# A Helical Minibinder Against a DNA-Binding Protein: Mutations at the Interface

The target is a DNA-binding protein from Pseudomonadota, and the sequence shown may be one domain of it. The binder is a minibinder of 93 residues. All structures and outcomes here are computed, not measured: they are what a structure prediction model expects, and real binding may differ.

Target sequence: MCQIFAGQDPENYSYVSRSIRLDGQVTSIRLEGLYWSVLDDVAQSQGFTTPEFISRLHREVMELRGAPQNFTSLLRSACLIYTDNRLATRLEDQRQLKAS

Starting binder sequence: SKEEEIEEIKLRIEYNRLLIYMARNILRDDQEAIENAERKMKEFEESGEKDEKKEREYKNNYEDLKESYAFFEKVYKKKEEDLEEEEEALKKQ

Co-folded model of the target and the binder:
């Protein structure tokens, strides 16, 4: 049960930095802890480690648009879209389990 | 069952609150980036530098940010409406 808005886990709202190699350079990415939790889930769902997922996304953005002006903001957007889609999946899974 | 409906409503409320928080963060980031993009375009214009590729890049970045803002503003408003509806539905249980 996620209680992010209740402030039950302060690390969800605290910035956490992870060092990730992007385009041959080690880059520090700073995001609130809740976003790292979501990124870990996204990466796992696609069969990647979190650094692999982020590196692949960065490469795709570079190929489409050149150097991103705010890659961190792009990551936040991806997290929101994933979270929105996950709600639908969770509701369907609950309905299927009860129907069996 | 009524218990199943209540649990689904609670799950939607929890996720909608999270999504509203995430959308608010994106809107804040986009607003700051839009302001920065406007400043960079003004500085480039005042510099007198003639670089059509750089001018196009600044304009494209600005338009992308405006598009992002408009998209997530709609998401934010939709999820606020959904949350209000779900909270009302829970009260009627």
């Amino acid at each position: 049960m996620c209680q992010i808005f209740a402030g039950q886990d302060p690390e969800n709202y605290s910035y956490v930095s992870r060092s990730i190699r992007l385009d041959g350079q080690v880059t520090s990415i700073r995001l609130e802890g809740l976003y790292w939790s979501v990124l870990d889930d996204v990466a796992q769902s696609q069969g990647f480690t979190t650094p692999e997922f982020i590196s692949r996304l960065h490469r795709e953005v570079m190929e489409l648009r050149g150097a991103p002006q705010n890659f961190t903001s792009l990551l936040r957007s991806a997290c929101l879209i994933y979270t929105d889609n996950r709600l639908a999946t969770r509701l369907e899974d609950q309905r299927q389990l009860k129907a069996s | 069952s009524k218990e199943e409906e209540i649990e689904e409503i609670k799950l939607r409320i929890e996720y909608n609150r999270l999504l509203i928080y995430m959308a608010r963060n994106i809107l804040r980031d986009d607003q700051e980036a839009i302001e920065n993009a406007e400043r960079k375009m003004k500085e480039f214009e005042e510099s007198g530098e003639k670089d059509e590729k750089k001018e196009r890049e600044y304009k494209n970045n600005y338009e992308d940010l405006k598009e992002s803002y408009a998209f997530f503003e709609k998401v934010y408003k939709k999820k606020e409406e959904d949350l209000e509806e779900e909270e009302e539905a829970l009260k009627k249980q």

The site on the target is mostly helical. Target residues L34, V38, L80, L87 and L91 offer greasy surface, Y13 and Y35 add aromatic rings, and R76, R86, R90 and R95 make much of the rim positively charged. Target D84 and E32 are acidic exceptions.

The starting binder covers this site mainly with helix 1. Its L11, L18, L19, M22 and I26 lie against the greasy surface, while its E8 and D29 form salt bridges with target R95 and R76. Helix 2 contributes F72, against target S77 and L80, and K79, paired with target D84. Each step below mutates the working design, meaning the best design so far by prediction.

## Step 1: R12Q, N25T and N61W

The first step makes two mutations in helix 1, R12Q and N25T, and one in helix 2, N61W. Together they are expected to enhance affinity, and the triple mutant becomes the working design. Binder R12 touches target L87 and L91 but sits near R95, which has the same charge. Q12 keeps only the contact with L91. T25 preserves the hydrogen bond to target Y35, and W61 still rests on target Q69. Removing the repulsion at position 12 may help, though the three effects cannot be separated.

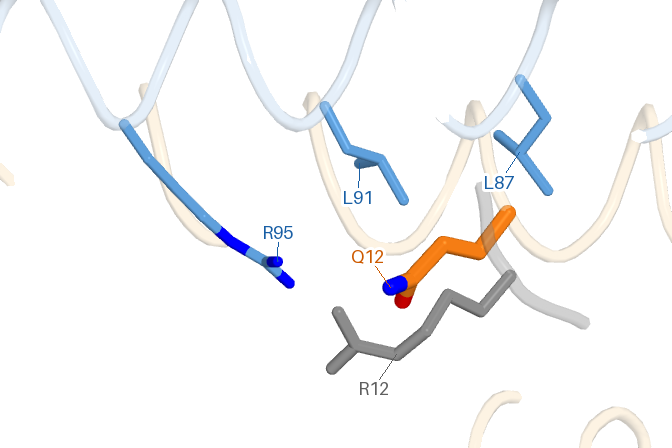
Close-up of R12Q with target residues L87, L91 and R95; the old side chain is gray, the new one orange and the target blue. Throughout, dashed lines are the polar contacts of just the one model drawn; a bond that most other predictions lack is treated as absent in the text.

## Step 2: E8R, E14R and Y15S

All three mutations lie in helix 1. Predicted binding is weaker, so the working design is retained. Binder E8 touches target L91 and forms a salt bridge with R95; R8 reaches L91 and Q94 but comes close to the like-charged K98. E14 loses its contact with target F5 on becoming arginine. Y15 touches target T83, R86 and L87 and hydrogen-bonds to R90, whereas S15 keeps only L87. A likely reason is that two added positive charges suit this arginine-rich surface poorly.

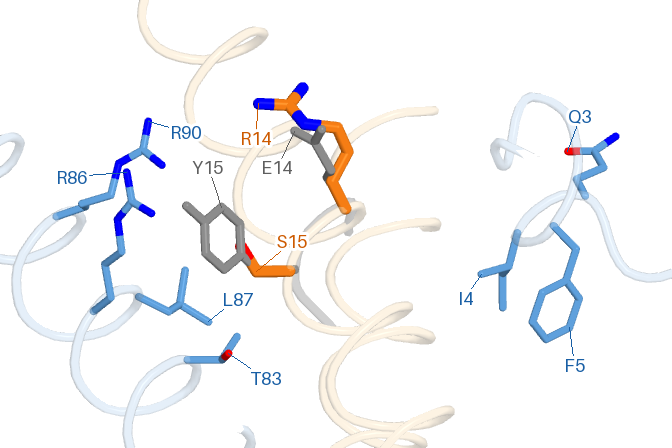
Close-up of Y15S and E14R with target residues F5, T83, R86, L87 and R90.

## Step 3: R17L, L18M and W61L

This step mutates two helix 1 residues, R17 and L18, and W61 in helix 2. Affinity is predicted to be essentially unchanged, and the mutations are not carried forward. Binder R17 has no lasting contact with the target, and L17 only grazes target F5. L18 touches target I4, L34 and T83, while M18 holds on to L34 alone. L61 rests on target Q69 just as W61 does. The contacts do not show why the losses at position 18 carry no predicted cost.

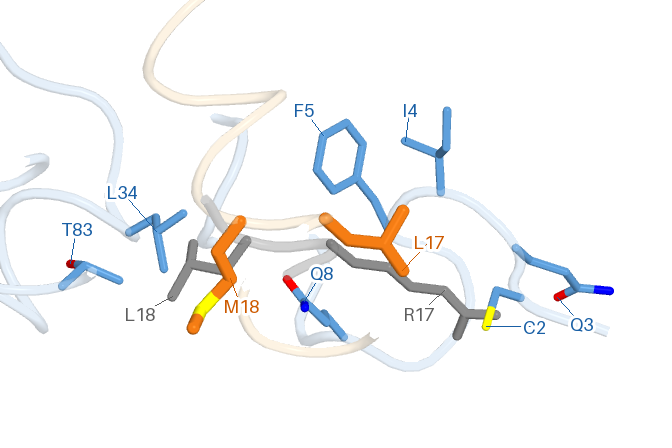
Close-up of L18M and R17L with target residues I4, F5, L34 and T83.

## Step 4: E8N, E14M and Y15E

The same three helix 1 positions as in step 2 now receive different side chains. The set is expected to reduce affinity sharply, and the working design stands. N8 loses the salt bridge with target R95 and merely brushes Q94; M14 makes no lasting contact. E15 gains a salt bridge with target R90 but gives up T83, R86 and L87. Nearby, binder L11 loses target L87 and R90, L18 loses T83, and Q12 gains a hydrogen bond to Q94. The new polar interactions probably do not repay the lost greasy contact.

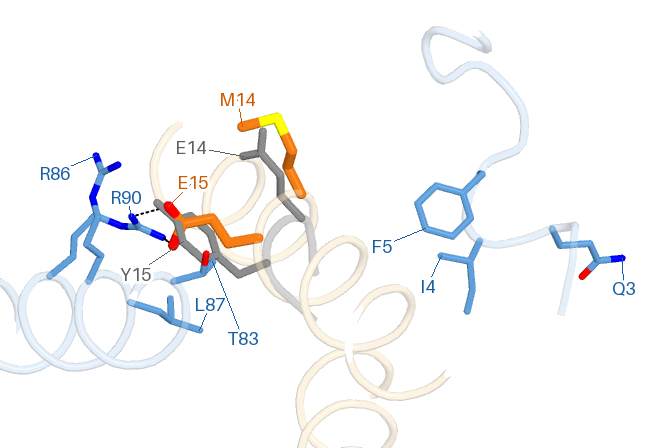
Close-up of Y15E and E14M with target residues F5, T83, R86, L87 and R90.

## Step 5: L11Y, Y15M and Y21W

Three more helix 1 mutations are combined here. Predicted binding is stronger, and this design replaces the previous working design. Y11 keeps target R90 but loses L87. M15 retains T83 and L87 while giving up R86 and the hydrogen bond to R90. Y21 touches target Y13 and L34; W21 keeps both and adds E32 and Y35. Binder E8 also shifts, exchanging L91 and its salt bridge with R95 for Q94 and a salt bridge with R90, while L18 loses I4. The larger aromatic surface of W21 may contribute, but no mutation is tested alone.

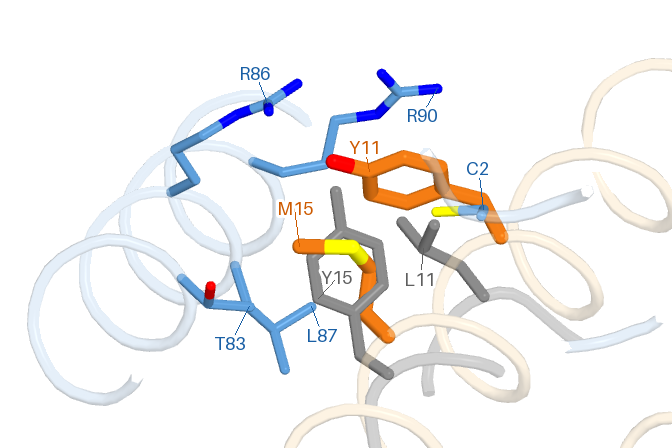
Close-up of Y15M and L11Y with target residues T83, R86, L87 and R90.

## Step 6: R17Q, A33G and Y62L

R17 and A33 belong to helix 1, Y62 to helix 2. The model expects no real change in affinity, so none of the three is adopted. Binder R17 now touches target F5, and Q17 touches I4 instead. Positions 33 and 62 lack lasting target contacts before and after mutation. With so little altered at the interface, a neutral prediction is unsurprising.

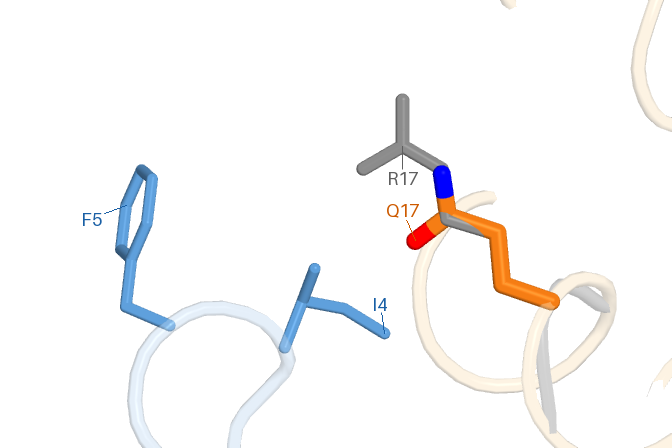
Close-up of R17Q with target residues I4 and F5.

## Step 7: E14Q, Y62L and L65N

One helix 1 mutation, E14Q, is joined by two in helix 2. Predicted affinity stays level, and the working design is kept. Binder E14 lightly touches target C2, Q3 and F5; Q14 grazes F5 only. Positions 62 and 65 do not contact the target in either version. Elsewhere, binder E8 loses its packing against target R90. These are small changes, mostly at the edge of the interface, which fits the outcome.

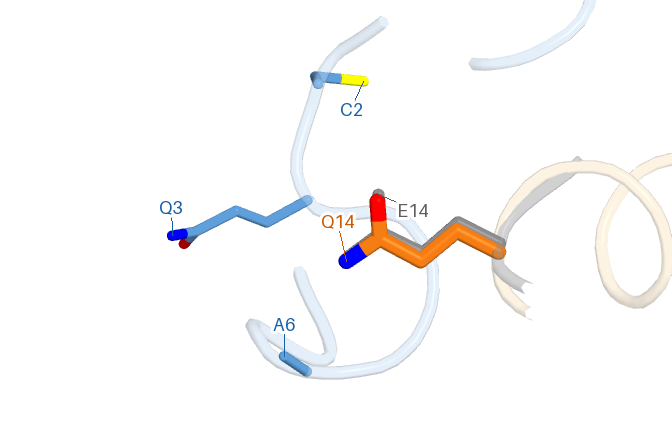
Close-up of E14Q with target residues C2, Q3 and A6.

## Step 8: Y11E, L18Y and L19Y

The step places an acid at position 11 and tyrosines at 18 and 19, all in helix 1. Predicted binding is far weaker, and the mutations are dropped. In the working design, binder Y11 touches target R90, L18 touches L34 and T83, and L19 touches L80, T83 and D84. The model no longer places the mutant reliably, so its new contacts cannot be read. Tyrosine may be too bulky where the two leucines meet the target.

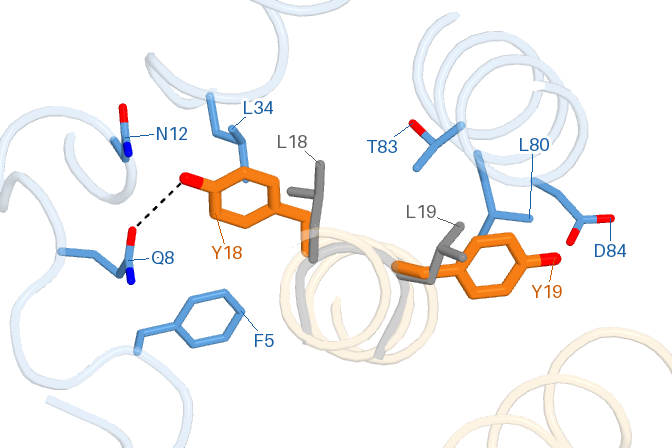
Close-up of L19Y and L18Y with target residues L34, L80, T83 and D84.

## Step 9: E8N, L18W and I26Y

Again, all the mutations are in helix 1. They are expected to reduce affinity severely, leaving the working design in place. Binder E8 contributes a salt bridge with target R90 and contact with Q94, L18 covers L34 and T83, and I26 lies against R76 and L80. The mutant has no dependable predicted placement, so the fate of each contact is unknown. Large aromatic side chains at 18 and 26 may not fit the space available.

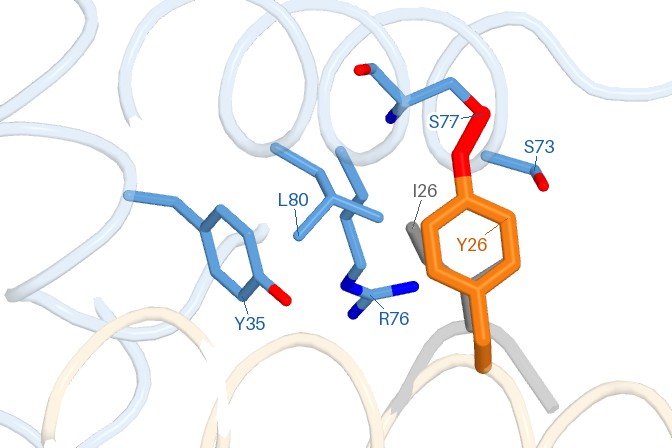
Close-up of I26Y with target residues Y35, S73, R76, S77 and L80.

## Step 10: E14I, F72L and K79I

Here one helix 1 mutation accompanies two in helix 2. A large loss of affinity is predicted, and the working design is unchanged. Binder E14 makes only light contact with target C2, Q3 and F5. F72 covers target S77 and L80, and K79 pairs with D84. The mutant's position on the target is too uncertain to interpret, but isoleucine at 79 carries no charge to pair with D84, which may be part of the cost.

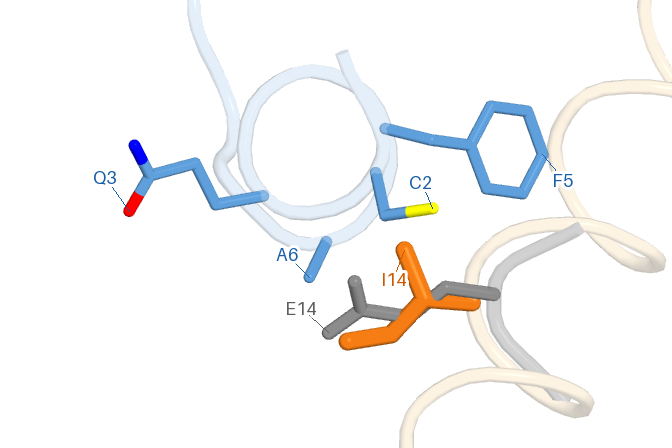
Close-up of E14I, laid onto the earlier design's pose, with target residues C2, Q3, F5 and A6.

## Step 11: A23S, D29Y and F72Y

A23 and D29 sit in helix 1, F72 in helix 2. With these mutations predicted binding is much weaker, and the working design remains. Binder A23 just grazes target L80, D29 forms a salt bridge with R76, and F72 covers S77 and L80. No trustworthy arrangement is predicted for the mutant. Tyrosine at 29 cannot replace the negative charge facing R76, a plausible contributor to the loss.

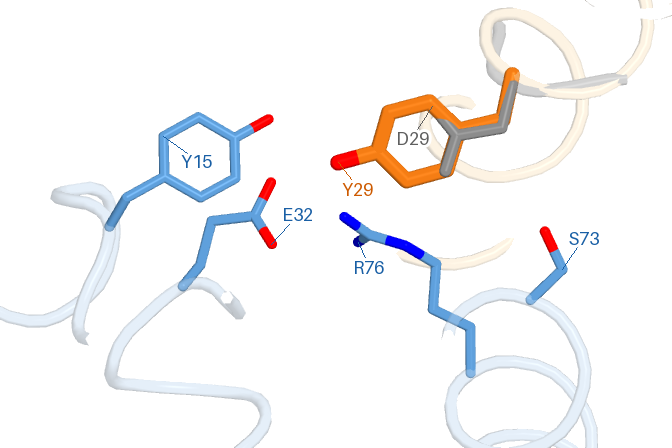
Close-up of D29Y, laid onto the earlier design's pose, with target residues Y15, E32, S73 and R76.

## Step 12: Y11K, M15H and M22V

Three helix 1 contact residues change at once. The result is a far lower predicted affinity, and none of the mutations is kept. Binder Y11 touches target R90, and M15 touches T83 and L87. M22 covers target Y35, V38, C79 and L80, and its backbone hydrogen-bonds to Y35. The model cannot settle the mutant on the target, so individual losses cannot be traced. Lysine at 11 would put a positive charge near R90, which probably does not help.

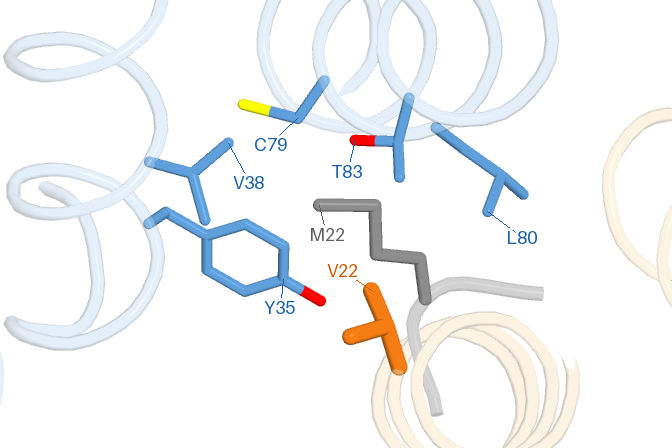
Close-up of M22V with target residues Y35, V38, C79, L80 and T83.

## Step 13: E8M, L19I and I26V

These helix 1 mutations all introduce greasy side chains. Predicted affinity is about the same, so the working design is not replaced. M8 keeps contact with target R90 and Q94 but loses the salt bridge. I19 retains L80, T83 and D84, and V26 retains R76 and L80. Binder Y11 gains target L87, D29 gains contact and a hydrogen bond with S73, and V75 loses L80. Similar greasy side chains preserving the central contacts would explain the small effect.

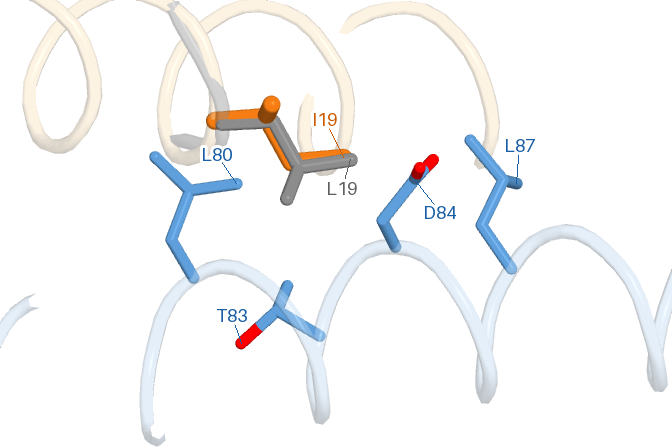
Close-up of L19I with target residues L80, T83, D84 and L87.

## Step 14: E14W, R17L and R28H

This helix 1 set leaves predicted binding little altered, and it is not carried forward. W14 touches target I4, F5 and Q8, more than the light contacts of E14. L17 keeps target F5. Binder R28 hydrogen-bonds to target Y15 and forms a salt bridge with E32, though it also sits near the like-charged R76; H28 has no lasting contact. Gains around position 14 may offset the losses at 28.

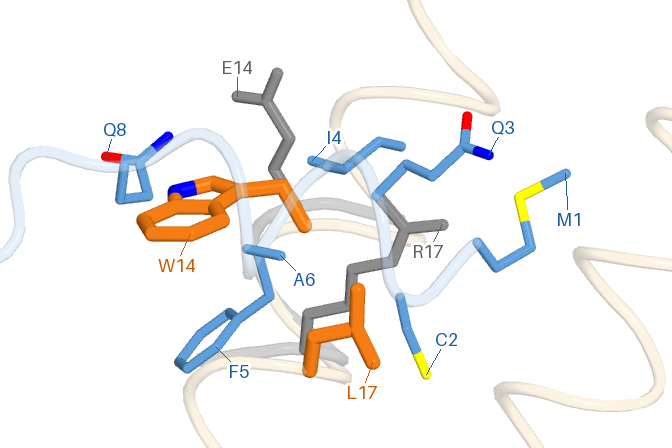
Close-up of E14W and R17L with target residues I4, F5 and Q8.

## Step 15: Y11W, L19V and I26V

Helix 1 is mutated at three contact positions. No meaningful change in affinity is expected, and the working design continues. W11 keeps target R90 and adds L87. V19 and V26 preserve the contacts of the residues they replace. Binder D29 gains contact and a hydrogen bond with target S73, F72 gains I81, and V75 loses L80. Aromatic character at 11 and greasy character at 19 and 26 are both maintained, consistent with the result.

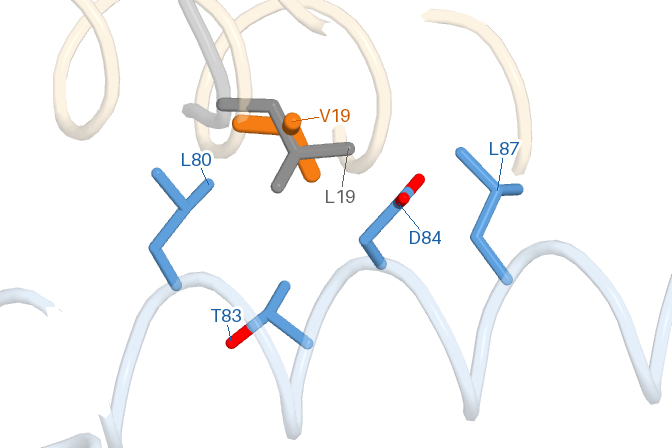
Close-up of L19V with target residues L80, T83, D84 and L87.

## Step 16: E14Y, R17M and R28Q

The three helix 1 positions of step 14 are mutated differently. Predicted affinity again holds steady, and the working design is retained. Y14 touches target I4, and M17 extends from F5 to M1 and I4 as well. Q28 loses the salt bridge with target E32 and the hydrogen bond to Y15. Added greasy contact may compensate for the lost polar ones.

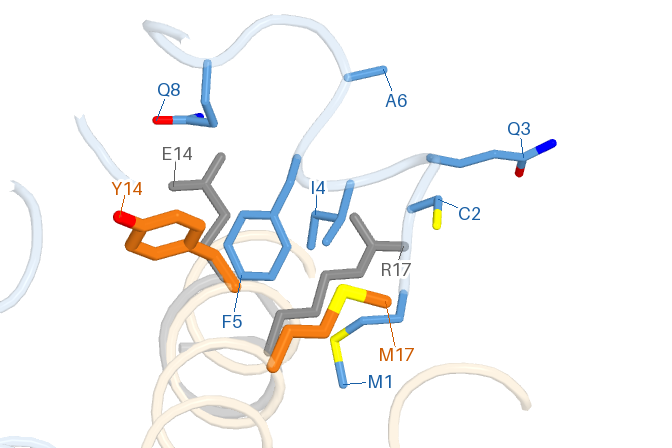
Close-up of E14Y and R17M with target residues M1, I4 and F5.

## The final design

The best design by prediction is the one from step 5, carrying R12Q, N25T, N61W, L11Y, Y15M and Y21W. Its predicted affinity is far stronger than that of the starting binder, and its interface is modelled with confidence.

Final binder sequence: SKEEEIEEIKYQIEMNRLLIWMARTILRDDQEAIENAERKMKEFEESGEKDEKKEREYKNWYEDLKESYAFFEKVYKKKEEDLEEEEEALKKQ

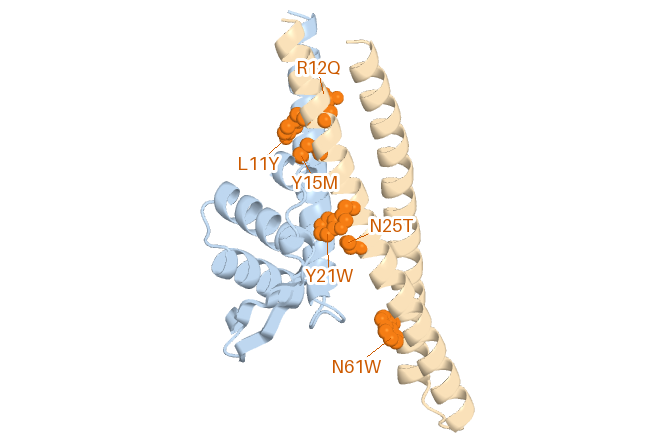
The whole final complex, with the target in pale blue, the binder in pale orange and the side chains that differ from the start as orange spheres.

## What this target wants from a binder

The predictions favor a greasy stripe along helix 1. Leucine serves at 18, with methionine tolerated; leucine, isoleucine or valine serves at 19, and isoleucine or valine at 26. Tyrosine or tryptophan at these positions appears only in sets predicted to bind far worse. Methionine suits 15 and 22, tryptophan suits 21, and tyrosine or tryptophan suits 11, where both charged replacements belong to failing sets.

Around the stripe, charge should complement the target. D29 faces R76, K79 faces D84, and E8 faces R90, although methionine at 8 is tolerated. Arginine or asparagine at 8 is best avoided. Helix 2 should probably keep F72, since both replacements fall in sets with large predicted losses. Positions 14, 17 and 28 are more forgiving, though arginine, methionine and isoleucine at 14 occur only in weaker sets. Because mutations were always made in threes, these remain preferences of the model, not proven effects of single residues.